# Substitutions in a minibinder against a single-stranded DNA-binding protein

A phenylalanine on a loop was the most distinctive residue of this site on the single-stranded DNA-binding protein from Rhodobacterales. The rest of the site lay mostly on strands, which presented threonines, small side chains, more aromatic rings and residues of both charges.

Target sequence: MNTFTFTGRVVADHDGVRQVGDNKVLNFRVASDVGFSNHKSTLWLSCALWNKRAEALAPMLSKGQFVAISGELSQREYEKDGQTRTALEVRVGEVDLGPKVQGGSQQPTSSGGQVDDEVPF

Starting minibinder, 90 residues: SPMTVDEFAAAVQKELDKPEFEVEGELESGNRLFVHAKLEGDYFLIQGRLQVDPNDPSKDRPTNIVPLKREYVEDILALVRVMYRAAANQ

This is the structural model for those sequences.
Amino acid sequence: MNTFTFTGRVVADHDGVRQVGDNKVLNFRVASDVGFSNHKSTLWLSCALWNKRAEALAPMLSKGQFVAISGELSQREYEKDGQTRTALEVRVGEVDLGPKVQGGSQQPTSSGGQVDDEVPF
Amino acid sequence: SPMTVDEFAAAVQKELDKPEFEVEGELESGNRLFVHAKLEGDYFLIQGRLQVDPNDPSKDRPTNIVPLKREYVEDILALVRVMYRAAANQ
């Protein structure tokens, strides 16, 4: 099972939900503090949230929003300014925004949409 | 009998005054999720473990360990809800 579980905070406002074929995706970035004590560091995670949950959570996933996420972690290399860089990517499986978001559902589910929120890949 | 995700989170919340605990929840699948937490300094080190066959521990599926400060109760509960929902989809 290639599941990575973490908590963190959204680092910037996203660019909104976009259409990809028959699917919708929301891309957002999360800073996750890992380790503890003398060995703390920060992972920068490029998260993808799909379909009904992307639409439902987009208004809530603004800069500073806490998230707990379980998803599939992968790594992608890219070029920027002549340098090879690494992106850590997460296909979001489960997400929870915590109780601080009291105006609606605290756990993202398909309950409001009546349709399972499937990840296309 | 199976728990809801909210019942599981409440069971974990009741244990947060202890320096070490384990909470067990039965899923609708019949699988069992164990969430173990141990306090190291200011941080709980939290790990889920999905038991899919009680007679074969080699099939258990652990999460990575997630360190969270003890006083961040809401963060801890959000994490265990995510662990529970992920386990329910196994």

All structures and binding outcomes here came from computational prediction, and none was measured. A script chose the substitutions, applying them each time to the best design so far, called the parent.

In the starting model, the binder's Tyr43, Leu45 and Pro67 gathered around that loop residue, target Phe36. Binder Asn64, Val66 and Leu68 lay along the target strand carrying Phe4, Thr5 and Thr7. The binder's second helix crossed the sheet, with Val82 resting on target residues 68 to 70 and 94 to 96.

## Arg81 to Leu

Binder Arg81, on the second helix, lay against target Asp96. The change to Leu seemed to hurt predicted binding. Leucine hardly reached the aspartate, and a shorter, uncharged side chain was probably a poorer neighbour for a carboxylate. The parent was kept.

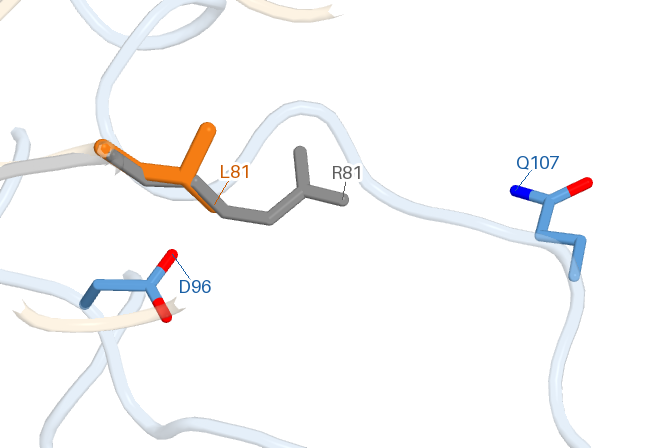
Arg81 to Leu near target Asp96 and Gln107, with the old side chain in gray, the new one in orange and target residues in blue. Only one of the repeated predictions is pictured each time, with dashes for its possible hydrogen bonds; a bond that most other predictions lack is treated as absent in the text.

## Glu71 to Ala

Glu71 sat in a binder loop and had no lasting contact with the target. With Ala in its place, binding was predicted to improve. Alanine made no steady contact either, so the contacts did not explain the gain. This design became the parent.

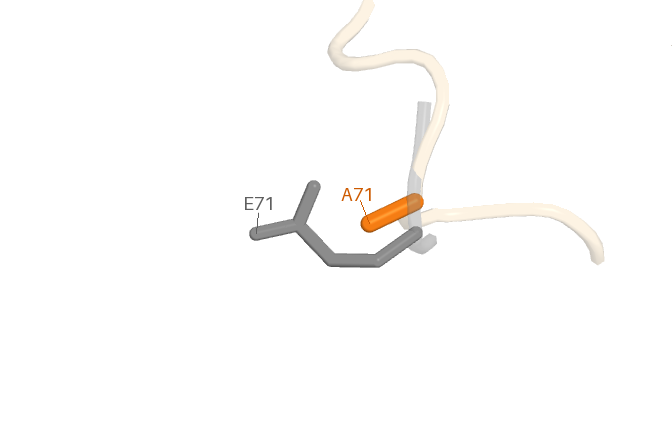
Glu71 to Ala, with no target residue near enough to draw.

## Arg81 to Phe

Binder Arg81, still resting on target Asp96, was replaced by an aromatic ring. After this substitution, the computed affinity was far lower. Phe81 only grazed Asp96, and at target Phe36 the binder gained a contact from Glu40 but lost the one from Pro67. Like leucine, phenylalanine offered no positive charge, and its rigid bulk may have added to the cost. It was not kept.

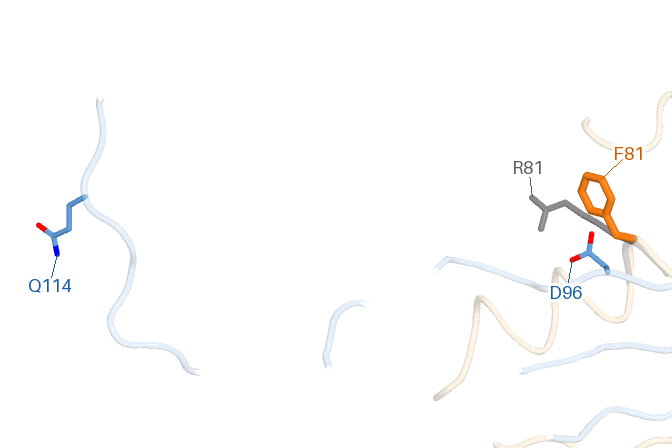
Arg81 to Phe near target Asp96 and Gln114.

## Glu74 to Ile and Leu79 to Phe

On the second helix, Glu74 touched target Pro99 and Leu79 touched target Thr7. The paired change appeared to hurt predicted binding badly. The binder could no longer be placed reliably on the target. A ring at position 79 may have crowded the sheet, but the two effects could not be separated, and both substitutions were dropped.

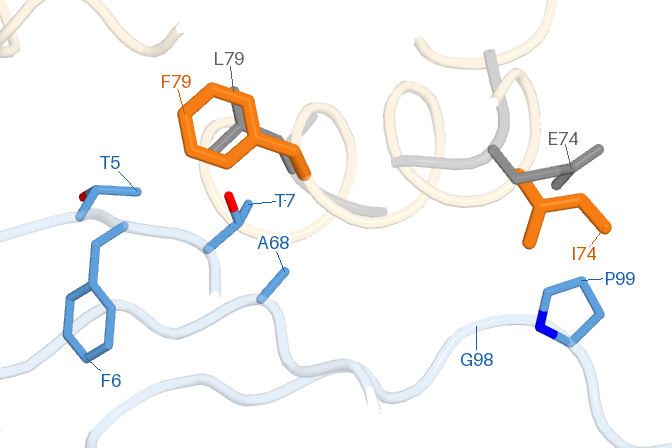
Leu79 to Phe and Glu74 to Ile, with target Thr5, Thr7, Ala68 and Pro99 among the residues shown.

## Arg85 to Pro

Binder Arg85 lay against target Glu94 and formed a salt bridge with target Asp96. With Pro here, binding was expected to be severely compromised. No dependable bound arrangement emerged. Proline removed the positive charge and lacks the backbone NH that a helix needs, so it probably disturbed both the charge pairing and the helix. The parent stayed.

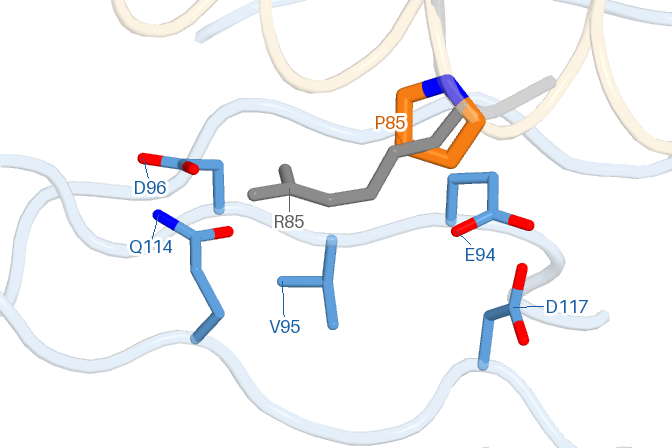
Arg85 to Pro, laid onto the parent's pose, near target Glu94, Val95 and Asp96.

## Tyr43 to His and Met83 to Asp

Tyr43, on the binder's third strand, leaned on target Phe36 and Lys40 and hydrogen-bonded to the lysine. Binder Met83 rested on target Thr5. After both substitutions, the predicted affinity was much lower, and the binder's placement became uncertain. Histidine offered a smaller ring, while aspartate put a charge into a nonpolar contact. Either could have been responsible, and neither was retained.

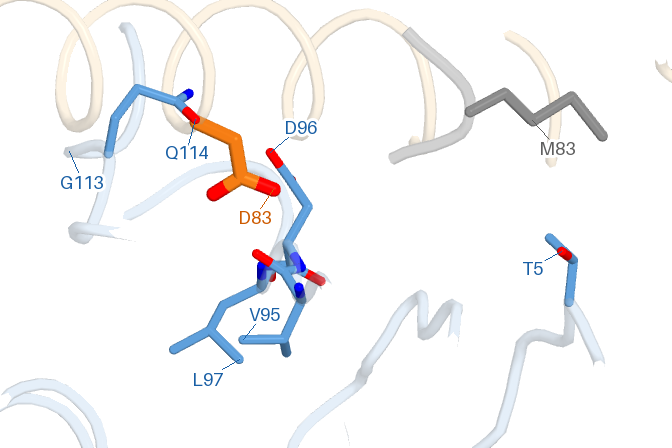
Met83 to Asp, laid onto the parent's pose, with target Thr5, Val95, Asp96 and Leu97.

## Leu45 to Phe and Asn89 to Lys

Binder Leu45 touched target Phe36, and Asn89, at the end of the second helix, hydrogen-bonded to target Glu94. The double change seemed to weaken modelled binding. Phe45 still met Phe36, and Lys89 formed a salt bridge with Glu94 but approached the positively charged target Arg53. Binder Val66 lost target Thr5, and Pro67 lost Phe36. The larger ring may have displaced these neighbours, though neither substitution was tested alone. The parent was kept.

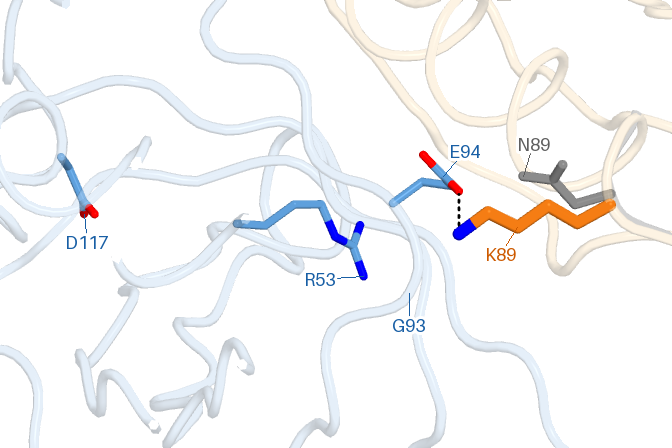
Asn89 to Lys near target Arg53, Gly93 and Glu94.

## Asn64 to Tyr

Asn64, in a binder loop, touched target Phe4 and Thr5 and hydrogen-bonded to the Thr5 backbone. With Tyr substituted, predicted binding was greatly compromised. Tyr64 kept only the Phe4 contact, and the binder shifted. Tyr43 lost its contact with target Phe36 and its bond to Lys40, while Val66 slid from target Thr5 to Thr7.

New contacts from binder Thr63 to Thr5 and from Asp75 to target Arg9 did not compensate. The small amide had probably fixed the binder's alignment along the strand, and Asn64 was retained.

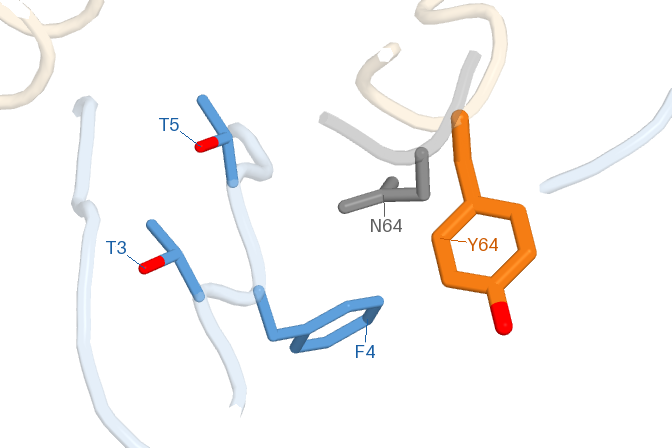
Asn64 to Tyr beside target Thr3, Phe4 and Thr5.

## Val5 to Ala and Asp75 to Glu

Binder Val5, on the first helix, had no regular target contact, while Asp75 lay against target Phe66. After the two substitutions, the computed affinity was higher. Glu75 kept the Phe66 contact and formed a salt bridge with target Arg9, and binder Arg81 gained one with target Asp96. Ala5 stayed clear of the target. Glutamate's extra methylene plausibly supplied the reach to Arg9, although its effect was not isolated. Both substitutions were carried into the new parent.

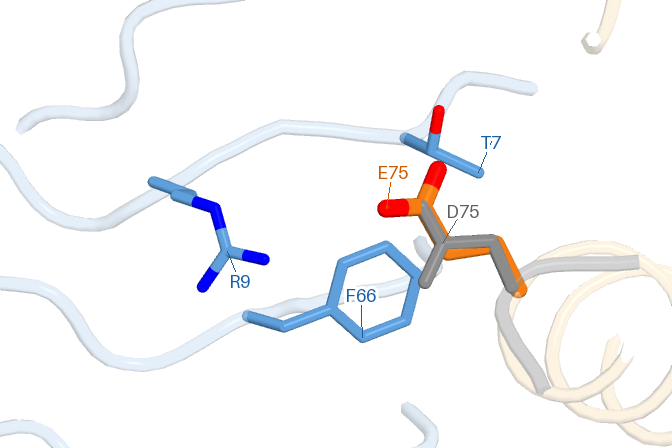
Asp75 to Glu with target Thr7, Arg9 and Phe66.

## Val66 to Tyr and Ala86 to Val

Binder Val66 rested on target Thr5, and Ala86 only brushed target Ser70 and Glu94. Enlarging both seemed to hurt predicted binding. Tyr66 touched Thr5 and hydrogen-bonded to its backbone, while Val86 made only glancing contacts. The binder shifted, costing Asn64 its backbone bond and its Phe4 contact, and Tyr43 its bond to target Lys40. The added bulk apparently gained one hydrogen bond at the expense of established ones. The pair was dropped.

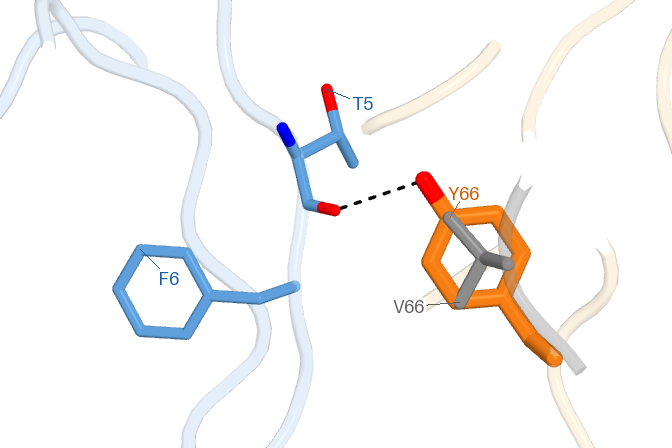
Val66 to Tyr beside target Thr5 and Phe6.

## Gln13 to Ala and Asn89 to Arg

Gln13, on the binder's first helix, had no steady target partner, and Asn89 hydrogen-bonded to target Glu94. With both replaced, binding was expected to be essentially untouched. Ala13 made no lasting contact, and Arg89 lay against Glu94 in a salt bridge. Trading one polar interaction for another may have been a roughly even exchange. The parent stayed.

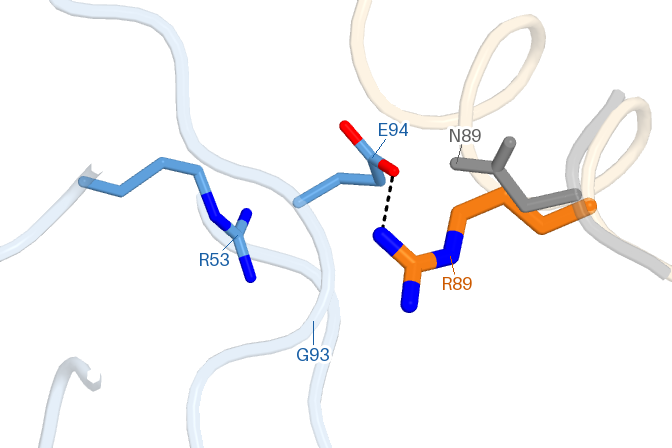
Asn89 to Arg near target Arg53, Gly93 and Glu94.

## Leu68 to Ala and Asn89 to Arg

Leu68, on the binder's fourth strand, touched target Thr7, while Asn89 held its bond to target Glu94. After these substitutions, the predicted affinity was about the same. Ala68 no longer reached Thr7, and Arg89 again paired with Glu94. The leucine contact looked dispensable, at least alongside Arg89, but neither substitution was adopted.

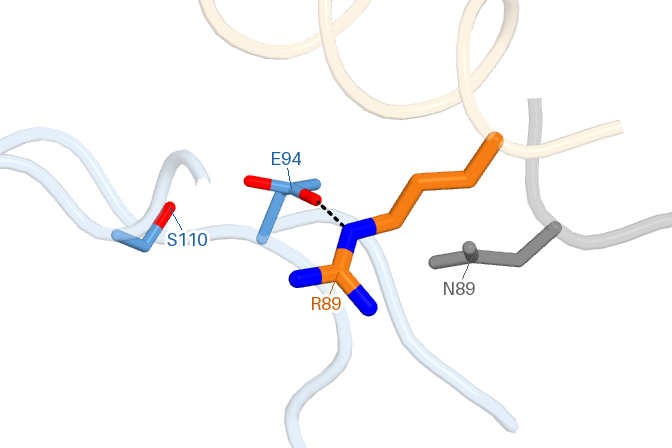
Asn89 to Arg with target Glu94 and Ser110.

## Lys14 to Arg and Asn89 to Arg

Binder Lys14 made no consistent target contact, whereas Asn89 was bonded to target Glu94. The combined change seemed to do almost nothing to modelled binding. Arg89 formed its salt bridge with Glu94, and Arg14 kept the same charge away from the interface, where little effect would be expected. The parent was unchanged.

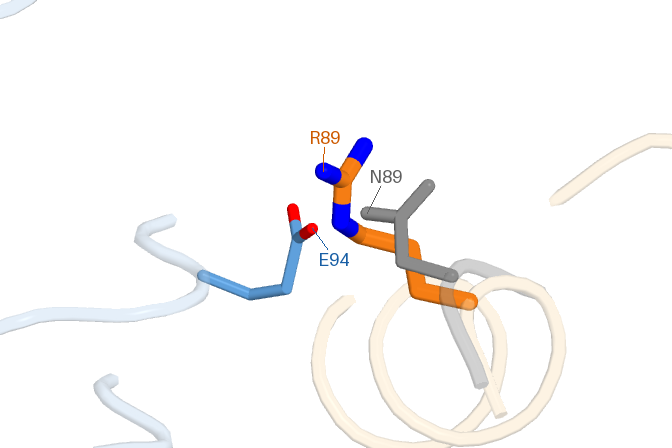
Asn89 to Arg facing target Glu94.

## Asp6 to Glu and Glu15 to Gln

Both residues belonged to the binder's first helix, and neither steadily touched the target. With the two substitutions made, predicted binding was more or less unaffected. Glu6 just skimmed target Thr109, and Gln15 found no partner. These positions were probably too peripheral for such mild changes to matter, and neither was kept.

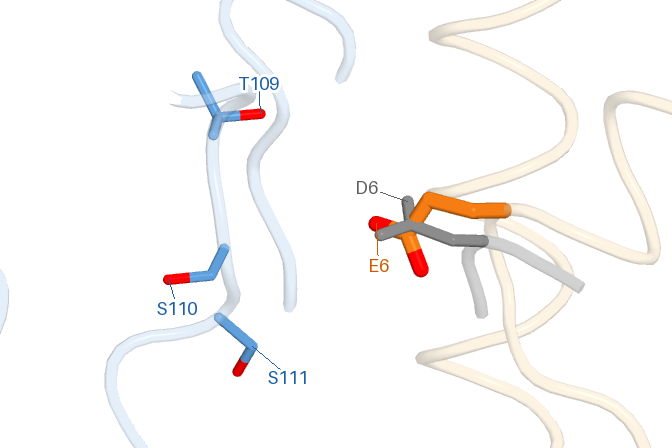
Asp6 to Glu near target Thr109, Ser110 and Ser111.

## Asn89 to Arg

Here binder Asn89, the hydrogen-bond partner of target Glu94, was replaced on its own. Afterwards the computed affinity was about the same. Arg89 formed a salt bridge with Glu94 but also came near target Arg53. Repulsion may have offset some attraction, although the outcome had been similar in designs without that close approach. More simply, a salt bridge at this helix end seemed worth no more than the hydrogen bond. Asn89 stayed.

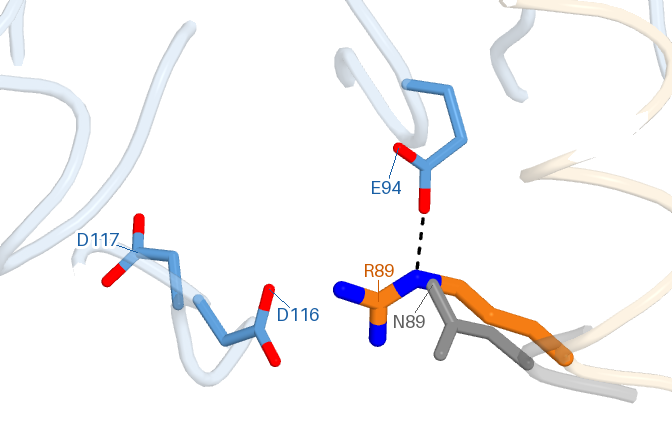
Asn89 to Arg with target Glu94, Asp116 and Asp117.

## Glu75 to Gly and Arg85 to His

Binder Glu75 paired with target Arg9 and touched Phe66. Arg85 formed salt bridges with target Glu94 and Asp96 and hydrogen-bonded to the Val95 backbone. Changing both appeared to damage predicted binding severely, and no trustworthy complex was obtained. Glycine removed a charge and tends to loosen helices, while histidine is shorter than arginine and mostly neutral. Charge pairing was probably lost at both ends of the helix, with each share unknown. The parent was kept.

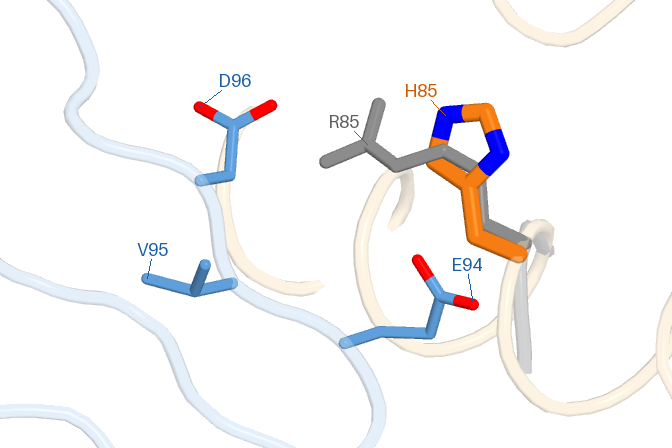
Arg85 to His, laid onto the parent's pose, beside target Glu94, Val95 and Asp96.

## Tyr84 to Phe and Asn89 to Arg

Tyr84 sat on the second helix without a steady target contact, and Asn89 was bonded to target Glu94. With both substituted, binding was predicted to be virtually untouched. Phe84 also stayed off the target, which suggested that the hydroxyl added little. Arg89 again paired with Glu94 close to target Arg53. Neither was carried forward.

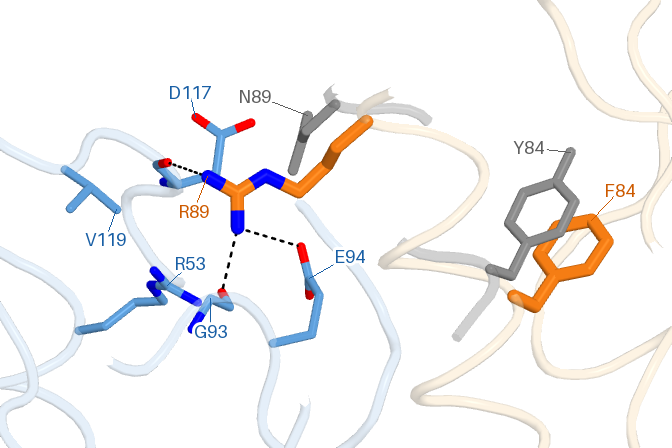
Asn89 to Arg and Tyr84 to Phe, with target Arg53, Gly93, Glu94, Asp117 and Val119.

## Leu79 to Met and Arg81 to Gln

Binder Leu79 rested on target Thr7, and Arg81 formed a salt bridge with target Asp96. After the two substitutions, the modelled affinity was far lower. Met79 spread over target Thr5, Thr7 and Ala68, but Gln81 scarcely met Asp96. Losing the positive charge was a likely cause, consistent with the Leu and Phe results at position 81, though methionine may have contributed. The parent stayed.

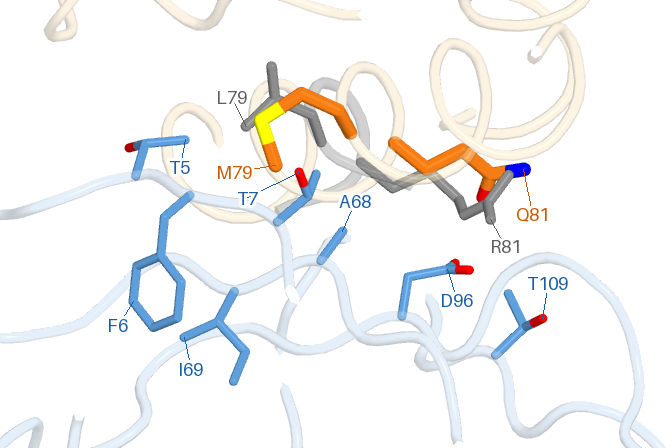
Leu79 to Met and Arg81 to Gln, with target Thr5, Thr7, Ala68 and Asp96 among the residues shown.

## Tyr72 to Glu

Tyr72, in the loop before the binder's second helix, had no persistent target contact. The change to Glu seemed to hurt predicted binding greatly, leaving the binder without a reliable position on the target. Interface contacts did not account for this. The ring may have supported the binder's own fold, or the added negative charge may have been unfavorable. Tyr72 was retained.

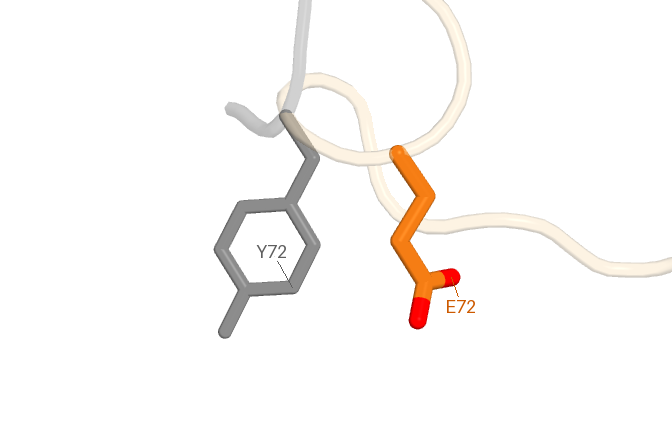
Tyr72 to Glu, laid onto the parent's pose, with no target residue near enough to draw.

## The resulting design

The best design carried Val5 to Ala, Glu71 to Ala and Asp75 to Glu. It was predicted to bind better than the starting minibinder, and its interface was modelled with confidence.

Final sequence: SPMTADEFAAAVQKELDKPEFEVEGELESGNRLFVHAKLEGDYFLIQGRLQVDPNDPSKDRPTNIVPLKRAYVEEILALVRVMYRAAANQ

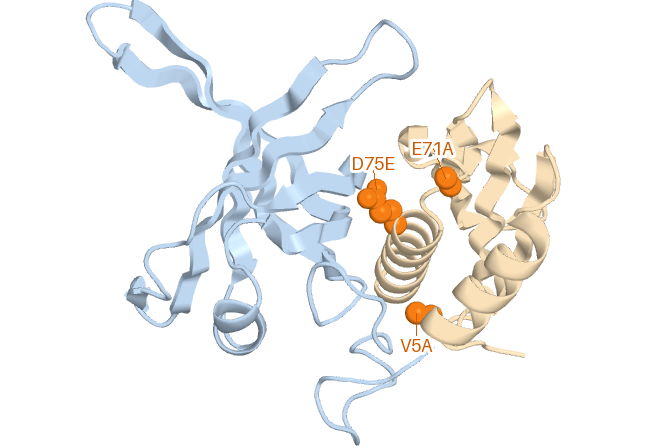
The final complex, with the target in pale blue, the binder in pale orange and side chains that differ from the start as orange spheres.

## What the predictions favored against this target

The predictions favored long, complementary charges along the binder's second helix. Arg81 and Arg85 faced target Asp96 and Glu94, and every design that replaced either arginine fared worse. Glu75 reached target Arg9 while lying against Phe66. Between these charges, binder Ala78, Leu79, Val82 and Met83 covered the sheet with small or aliphatic side chains, although none was varied alone.

Along the target's Phe4 and Thr5, the models favored compact residues, with Asn64 bonding to the backbone and Val66 beside it. At target Phe36, the favored arrangement was the nonpolar cluster of Tyr43, Leu45 and Pro67, with the tyrosine also bonding to target Lys40. Away from the target, the predictions preferred Ala to Glu at binder position 71 and Tyr to Glu at 72, for reasons the contacts did not reveal.

Binder position 89 accepted Asn or Arg about equally, and Leu68 and the tested first-helix positions appeared tolerant. The predictions argued against uncharged replacements at 81 or 85, proline in the contact helix, and an aromatic ring at 64. Designs with new rings at 45, 66 or 79, or aspartate at 83, also fared worse, though each carried a second substitution. An added salt bridge or hydrogen bond did not pay when it displaced contacts already in place.